# Designing a nanobody against a DUF1801 domain protein

The target is a DUF1801 domain-containing protein from Chloroflexota, possibly a single domain of the full protein. The site lies across several strands and their neighboring loops, where aromatic side chains sit among lysines, glutamates and an arginine.

Target sequence: MSEAIKDFIESINQDWQAKVCRQLDQTIREAIPDVEARIQYKKPHYLKNGKYAAVYGTAKGWVSFTIFNATSLQPPSDRFEASENGDRITLKILENQDVDYAQLGQMLKEAAATIG

Starting nanobody sequence: QVQLVESGGGLVQPGGSLRLSCAASGFSFSRFGISGMGWFRQAPGQGLEAVAAIDVGDDSTYYADSVKGRFTISRDNSKNTLYLQMNSLRAEDTAVYYCAASNTGIPLEGEFYDYWGQGTLVTVSS

Computed backbone of the complex, before any changes:
Amino acid sequence: MSEAIKDFIESINQDWQAKVCRQLDQTIREAIPDVEARIQYKKPHYLKNGKYAAVYGTAKGWVSFTIFNATSLQPPSDRFEASENGDRITLKILENQDVDYAQLGQMLKEAAATIG
Amino acid sequence: QVQLVESGGGLVQPGGSLRLSCAASGFSFSRFGISGMGWFRQAPGQGLEAVAAIDVGDDSTYYADSVKGRFTISRDNSKNTLYLQMNSLRAEDTAVYYCAASNTGIPLEGEFYDYWGQGTLVTVSS
């Protein structure tokens, strides 16, 4: 976990959101070796070769997780929303929802595989 | 289905002010993502430039360096309307201004805005 990401997560007031963000960070780093992480616009951004691969952030009642470069992916359930252009897929994570981090990891691997 | 309609453009002298509006219809702010709206501009013969953005999840605002301190982005949730207050206008602010929206945008990054208005012309000239 990078220092900037650690600082972001430590600033999260709600413990459940901090736990989710730690799991997302681990999932992204395992799925995309050598991914670069940075804080932009008050949110963790993860880049492969200078292109966005994933972003997550907190709102009052949820954690938002977006997979970029996702044109080849299909939303696996109605819990995911594809962007209008189909190039991003977003999961809204509520408190007490089970999250399938293995599924997210697979989606990240597939999306990032086409990033040169 | 989604429509963004800009208004408020026109001719103004250097040092003057204008307020742009963007009426959004058919666009629901995301139940899934961090939604955003923003203003972009294109001067004659140039590429698209980000101006200002707002994150609708936490109301954080972001500005291009060229407009910081002069422009203010805001929105009215009850009217589904985005605003750009432009003060201390300069000749280099002359451009077509576009309103844009996304359910998963990255502020100030135009390639991640899915919906665009038709634009409103702002001319700053003496």

All structures and outcomes described here come from computation, and none has been measured in an experiment. Residues are numbered sequentially along each chain, without an antibody numbering scheme.

At the start, the nanobody's CDR3 loop lies against target Y41, Y52, F68, E84 and R88. CDR1 meets target K43, E81 and K92, while CDR2 meets target Y41, K42 and K43. Each variant is made from, and compared with, the best design so far, called the baseline. Substitutions are always in the nanobody.

Variant 1. G105S+F112V changes two CDR3 residues. G105 only grazes target R88, while F112 packs against target Y52, F68 and R88 and hydrogen-bonds to R88 through its backbone. Predicted binding is reduced, and the baseline stays. The pose shifts and S105 hydrogen-bonds to target K43, but V112 keeps only the backbone bond. Valine is probably too small to cover the surface under the ring.

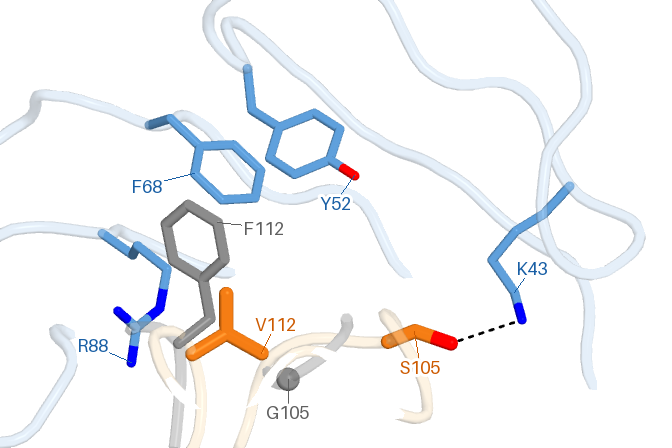
F112V and G105S are shown with target K43, Y52, F68 and R88, with old side chains in gray, new ones in orange and target residues in blue. Only one of the repeated predictions is pictured each time, with dashes for its possible hydrogen bonds; some don't hold up in repeat predictions, and the text doesn't count them.

Variant 2. G33Y+Y62F+F112E involves all three CDRs. G33 in CDR1 brushes target S64 and T90, Y62 in CDR2 packs against target Y41 and hydrogen-bonds to its backbone, and F112 covers target Y52, F68 and R88. The variant is predicted to bind much worse and is dropped. No reliable pose emerges, so its contacts are unknown. Placing a charge against an aromatic patch is one plausible cost.

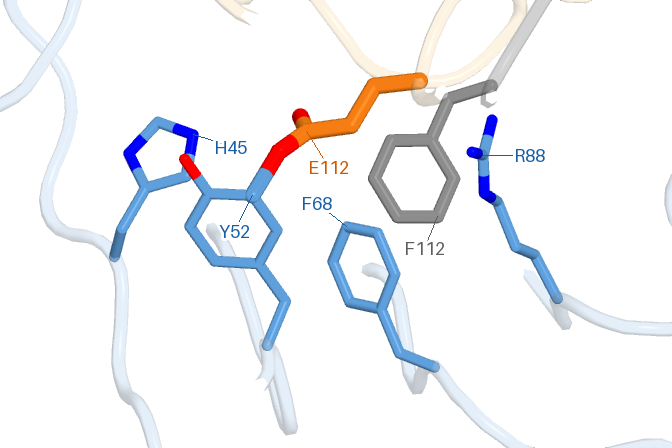
F112E is shown with target H45, Y52, F68 and R88.

Variant 3. T104V+I106F+E109D lies within CDR3. The backbone of T104 hydrogen-bonds to target R88, I106 rests against target Y41, Y52 and F68, and E109 both packs against and hydrogen-bonds to target Y52. This is a much poorer predicted binder, so the baseline is retained. Its placement is uncertain. Phenylalanine may crowd the space that isoleucine fills, and aspartate has less reach than glutamate.

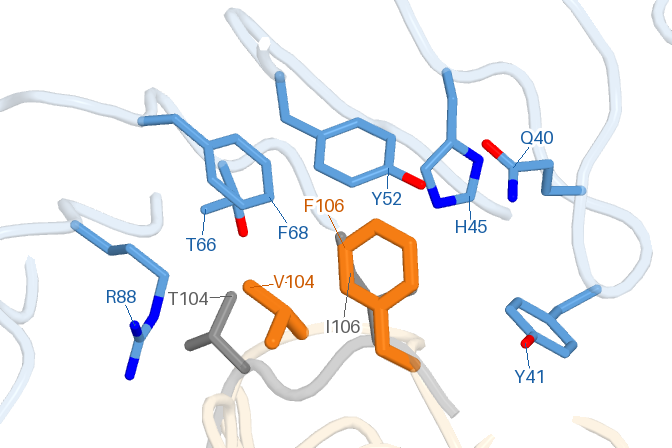
T104V and I106F appear with target Q40, Y41, H45, Y52, T66, F68 and R88.

Variant 4. E109D+D114E changes the lengths of two CDR3 acids. E109 hydrogen-bonds to target Y52, and D114 lies against target E84 while forming a salt bridge with target R88. The pair is predicted to be very harmful and is discarded. There is no dependable pose to inspect. Both charges are preserved, which suggests that side-chain length matters at one or both positions.

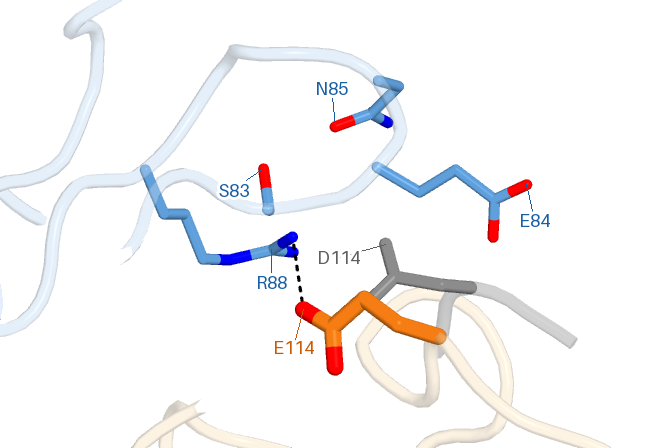
D114E is shown with target S83, E84, N85 and R88.

Variant 5. F32R+P107F+D114N alters CDR1 and CDR3. F32 packs against target E81 and K92, P107 meets target Y41 through packing and a backbone hydrogen bond, and D114 pairs with target R88. The result is expected to be a much weaker binder and is not kept. It cannot be placed with confidence. Asparagine lacks the charge for a salt bridge, although either of the other changes could also be responsible.

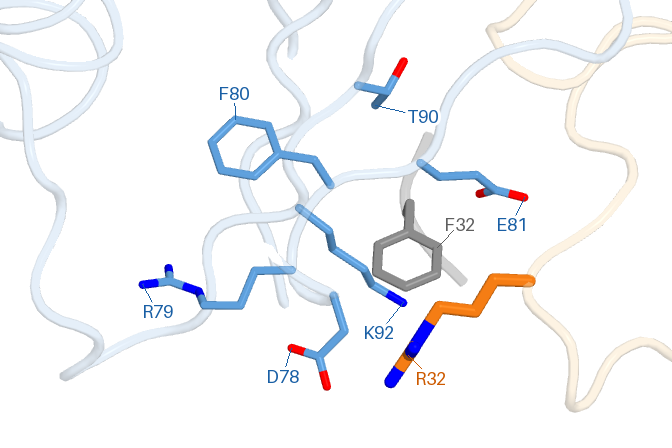
F32R is shown with target D78, R79, F80, E81, T90 and K92, with the variant laid onto the earlier design's pose.

Variant 6. T104Y+E109N+F112R replaces three CDR3 residues. T104 bonds through its backbone to target R88, E109 bonds to target Y52, and F112 covers target Y52, F68 and R88. Predicted binding is greatly reduced, leaving the starting design as the baseline. The pose is again unresolved. An arginine at position 112 might be repelled by target R88, and tyrosine may be too bulky at 104.

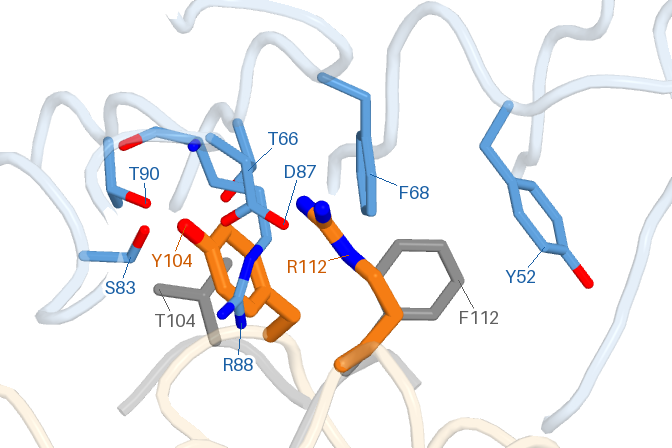
T104Y and F112R are shown with target Y52, T66, F68, S83, D87, R88 and T90, with the variant laid onto the earlier design's pose.

Variant 7. G105L+F112Y changes the CDR3 glycine that grazes target R88 and the ring that covers target Y52, F68 and R88. This variant is predicted to bind better and becomes the baseline. Y112 retains the phenylalanine's contacts, while L105 only brushes target K43. The pose shifts: nanobody E109 gains a hydrogen bond to target Y41, and nanobody S60, S102 and T104 lose theirs to the target. Keeping a ring at 112 probably preserves the packing, but the contacts do not clearly explain the gain.

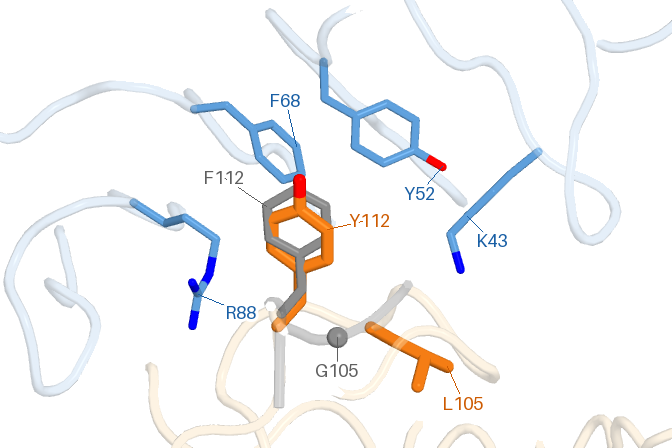
F112Y and G105L appear with target K43, Y52, F68 and R88.

Variant 8. F32L+G33F+P107E spans CDR1 and CDR3. F32 packs against target E81 and K92, which G33 scarcely reaches, and P107 rests on target Y41. The combination is predicted to be harmful and is set aside. L32 keeps only target E81, while F33 contacts target R79, E81, T90 and K92. E107 stays on target Y41 and hydrogen-bonds to target H45 and Y52, but nanobody E109 loses its hold on Y52. The new contacts may not repay those displaced.

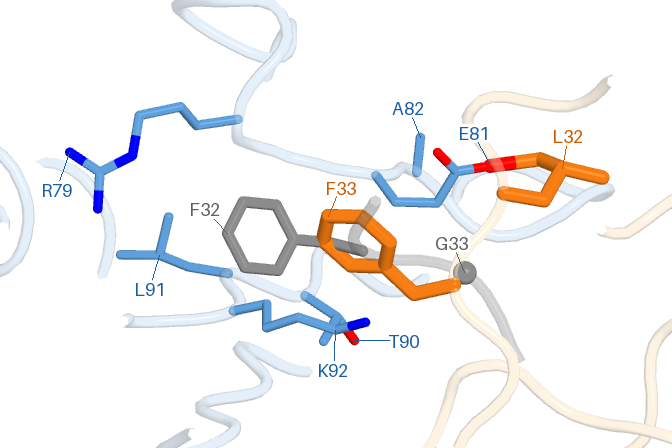
F32L and G33F are shown with target R79, E81, A82, T90, L91 and K92, with the old binder laid onto the new pose.

Variant 9. S35Q+Y62F alters CDR1 and CDR2. S35 lightly touches target S64, and Y62 packs against target Y41 and K42 while hydrogen-bonding to the Y41 backbone. Predicted binding is improved, and both substitutions are carried forward. Q35 hydrogen-bonds to target W62, and F62 keeps the packing without the hydrogen bond. Glutamine's longer reach may help, and the tyrosine hydroxyl seems dispensable.

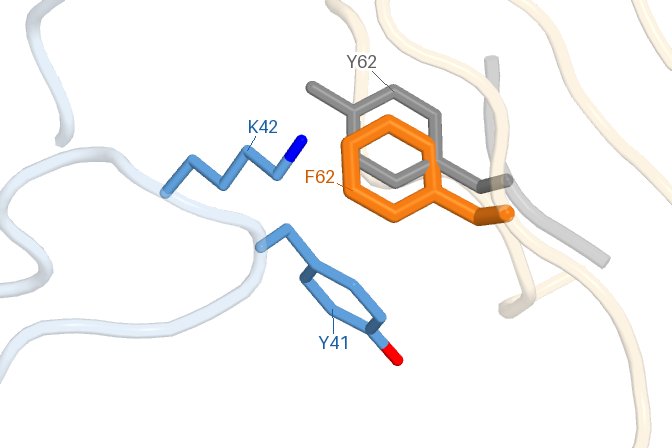
Y62F is shown with target Y41 and K42.

Variant 10. R31N+T104E+Y112W changes R31 in CDR1, which grazes target D78, and two CDR3 residues. T104 and Y112 both lie against target F68 and R88, with Y112 also on target Y52. This is a far poorer predicted binder, and the baseline holds. N31 makes no lasting contact, W112 keeps the ring's packing, and E104 forms a salt bridge with target K43 and hydrogen bonds with target S64 and T66. Nanobody D114 loses its packing against target E84, and Y115 its hydrogen bond there. Partly burying a glutamate may cost more than its new bonds return.

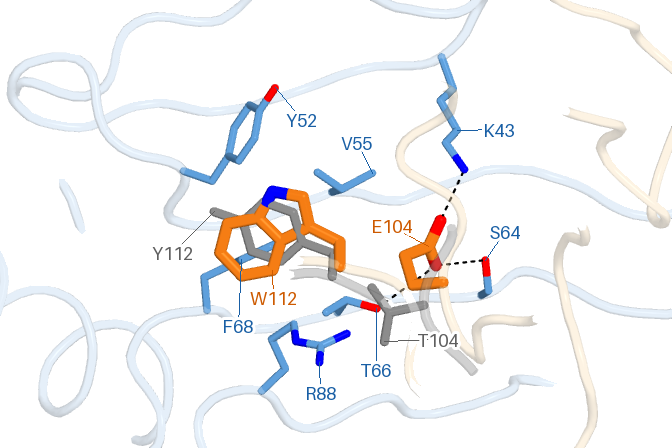
T104E and Y112W appear with target K43, Y52, V55, S64, T66, F68 and R88.

Variant 11. Q35M+S60Y+D114S makes one change in each CDR. Q35 hydrogen-bonds to target W62, S60 skims target K42, and D114 lies against target E84 and pairs with target R88. The variant is expected to be a much weaker binder and is dropped. M35 packs against target S64 and K92, Y60 packs against target K42 in place of nanobody F62, and S114 hydrogen-bonds to target R88. Losing the salt bridge and the glutamine's hydrogen bond are both plausible causes.

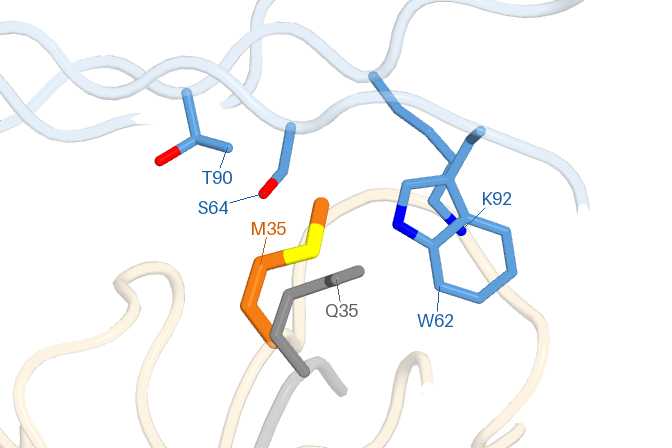
Q35M is shown with target W62, S64, T90 and K92.

Variant 12. Q35Y+S60G+F62I changes the CDR1 partner of target W62 and two CDR2 residues: S60, at the edge of target K42, and F62, against target Y41 and K42. Predicted binding is sharply reduced, so none is kept. Y35 lies against target S64, T90 and K92, G60 has no stable contact, and I62 reaches only target Y41. Nanobody E109 also loses its bond to target Y41. As in variant 11, new packing at 35 apparently fails to offset the losses.

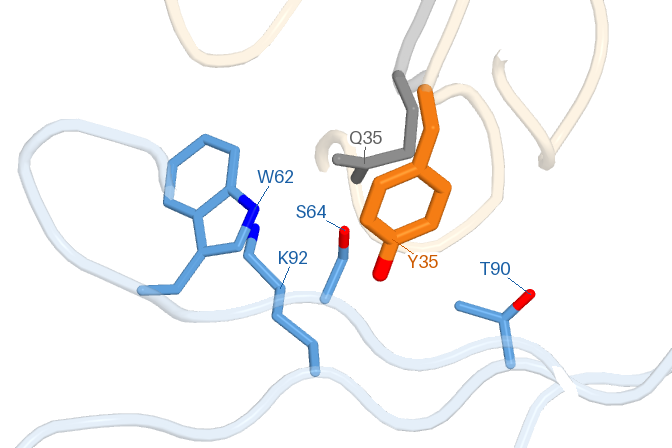
Q35Y is shown with target W62, S64, T90 and K92.

Variant 13. S60E+N103L+P107L alters CDR2 and CDR3. S60 skims target K42, N103 sits loosely by target E81, A82, S83, R88 and T90, and P107 rests on target Y41. The set is predicted to be helpful and joins the baseline. E60 forms a salt bridge with target K42, L103 packs against target E81 and S83 with a backbone hydrogen bond to target T90, and L107 stays on target Y41. Nanobody G57 gains a backbone bond to target K60 and L105 reaches target V55, although contacts with target E84 are lost. Charge pairing and closer packing may both contribute.

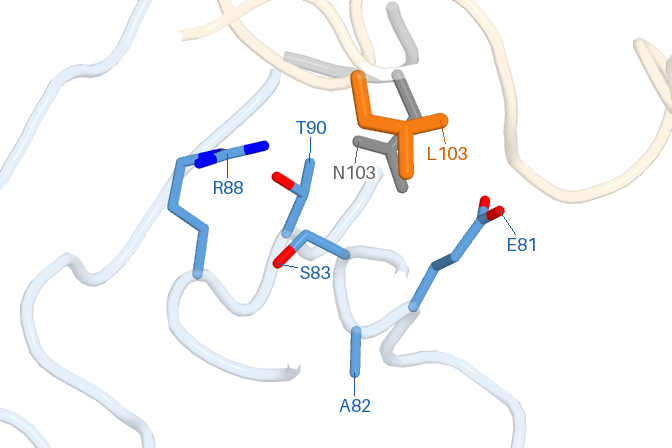
N103L appears with target E81, A82, S83, R88 and T90.

Variant 14. L103R+I106L changes two nonpolar CDR3 residues. L103 contacts target E81, S83 and T90, and I106 packs against target Y52 and F68. The variant is predicted to bind worse and is not adopted. R103 forms a salt bridge with target E81 but gives up the leucine's packing and backbone bond, which may be a poor trade. L106 keeps the same partners, though its different shape could also matter.

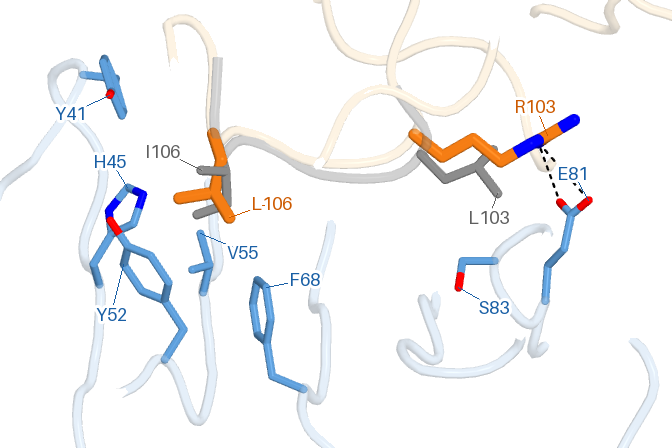
L103R and I106L are shown with target Y41, H45, Y52, V55, F68, E81 and S83.

Variant 15. F62Y+I106L changes the CDR2 ring against target Y41 and K42 and the CDR3 isoleucine against target Y52 and F68. It is a much poorer predicted binder, and the baseline stays. Y62 regains its bond to the target Y41 backbone but leaves target K42, while L106 adds packing against target Y41. Nanobody T104 and Y115 gain hydrogen bonds to target R88 and E84, respectively. These contacts do not explain so large a drop. I106L is shared with variant 14 and so is suspect, but it is never tested alone.

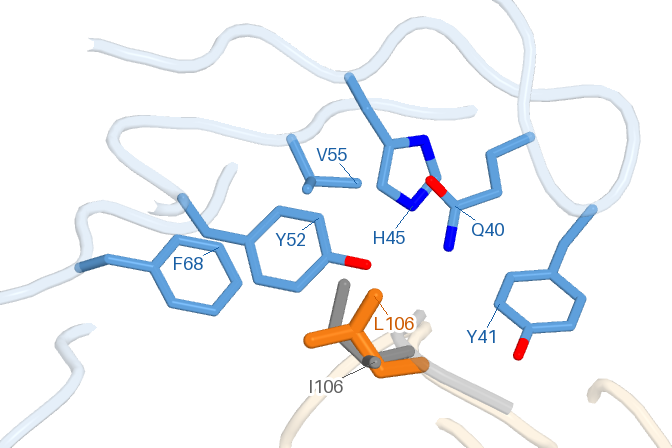
I106L is shown with target Q40, Y41, H45, Y52, V55 and F68.

Variant 16. F62L+D114Q replaces the CDR2 ring on target Y41 and K42 and the CDR3 acid paired with target R88. This is expected to be a weaker binder and is not kept. L62 retains both partners, but Q114 hardly reaches target R88. Despite small gains in contact elsewhere, nanobody L107 comes off target Y41 and Y112 comes off target R88. The missing salt bridge is a likely contributor.

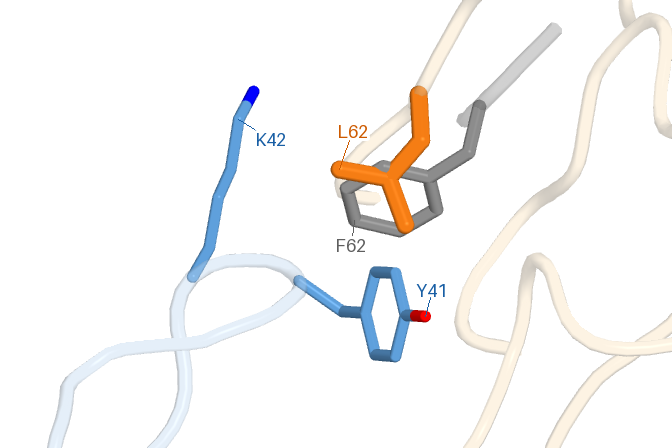
F62L appears with target Y41 and K42.

The best design overall is variant 13, which carries S35Q+S60E+Y62F+N103L+G105L+P107L+F112Y and is predicted to bind far better than the starting nanobody.

Final nanobody sequence: QVQLVESGGGLVQPGGSLRLSCAASGFSFSRFGIQGMGWFRQAPGQGLEAVAAIDVGDDETFYADSVKGRFTISRDNSKNTLYLQMNSLRAEDTAVYYCAASLTLILLEGEYYDYWGQGTLVTVSS

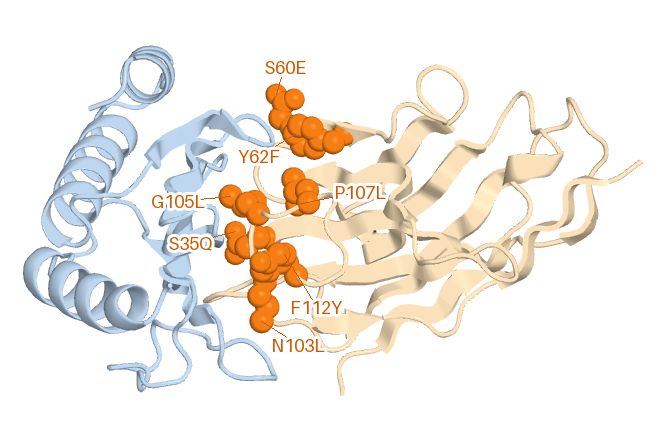
The whole final complex is shown with the target in pale blue, the nanobody in pale orange and the side chains that differ from the start as orange spheres.

Against this target, the predictions favor a CDR3 that lays nonpolar side chains over target Y41, Y52 and F68. That means tyrosine or phenylalanine at nanobody position 112 and isoleucine at 106, with leucines at 103, 105 and 107 around a small threonine at 104. Phenylalanines at 62 and 32 extend the packing to target K42 and E81. Because substitutions always come in groups, each of these preferences is an inference.

Around that core, the predictions favor acids of suitable length: nanobody D114 for target R88, E109 for target Y41 and Y52, E60 for target K42, and D55 and D58 for target K43. Glutamine is the favored residue at 35, although its bond to target W62 is not among the final design's contacts.

The predictions disfavor variants with a small or charged residue at 112, any tested replacement at 32, 104, 106, 109 or 114, or an aromatic ring at 33. They also caution against judging a design by its new hydrogen bonds and salt bridges, since several variants gain these and are still predicted to bind worse.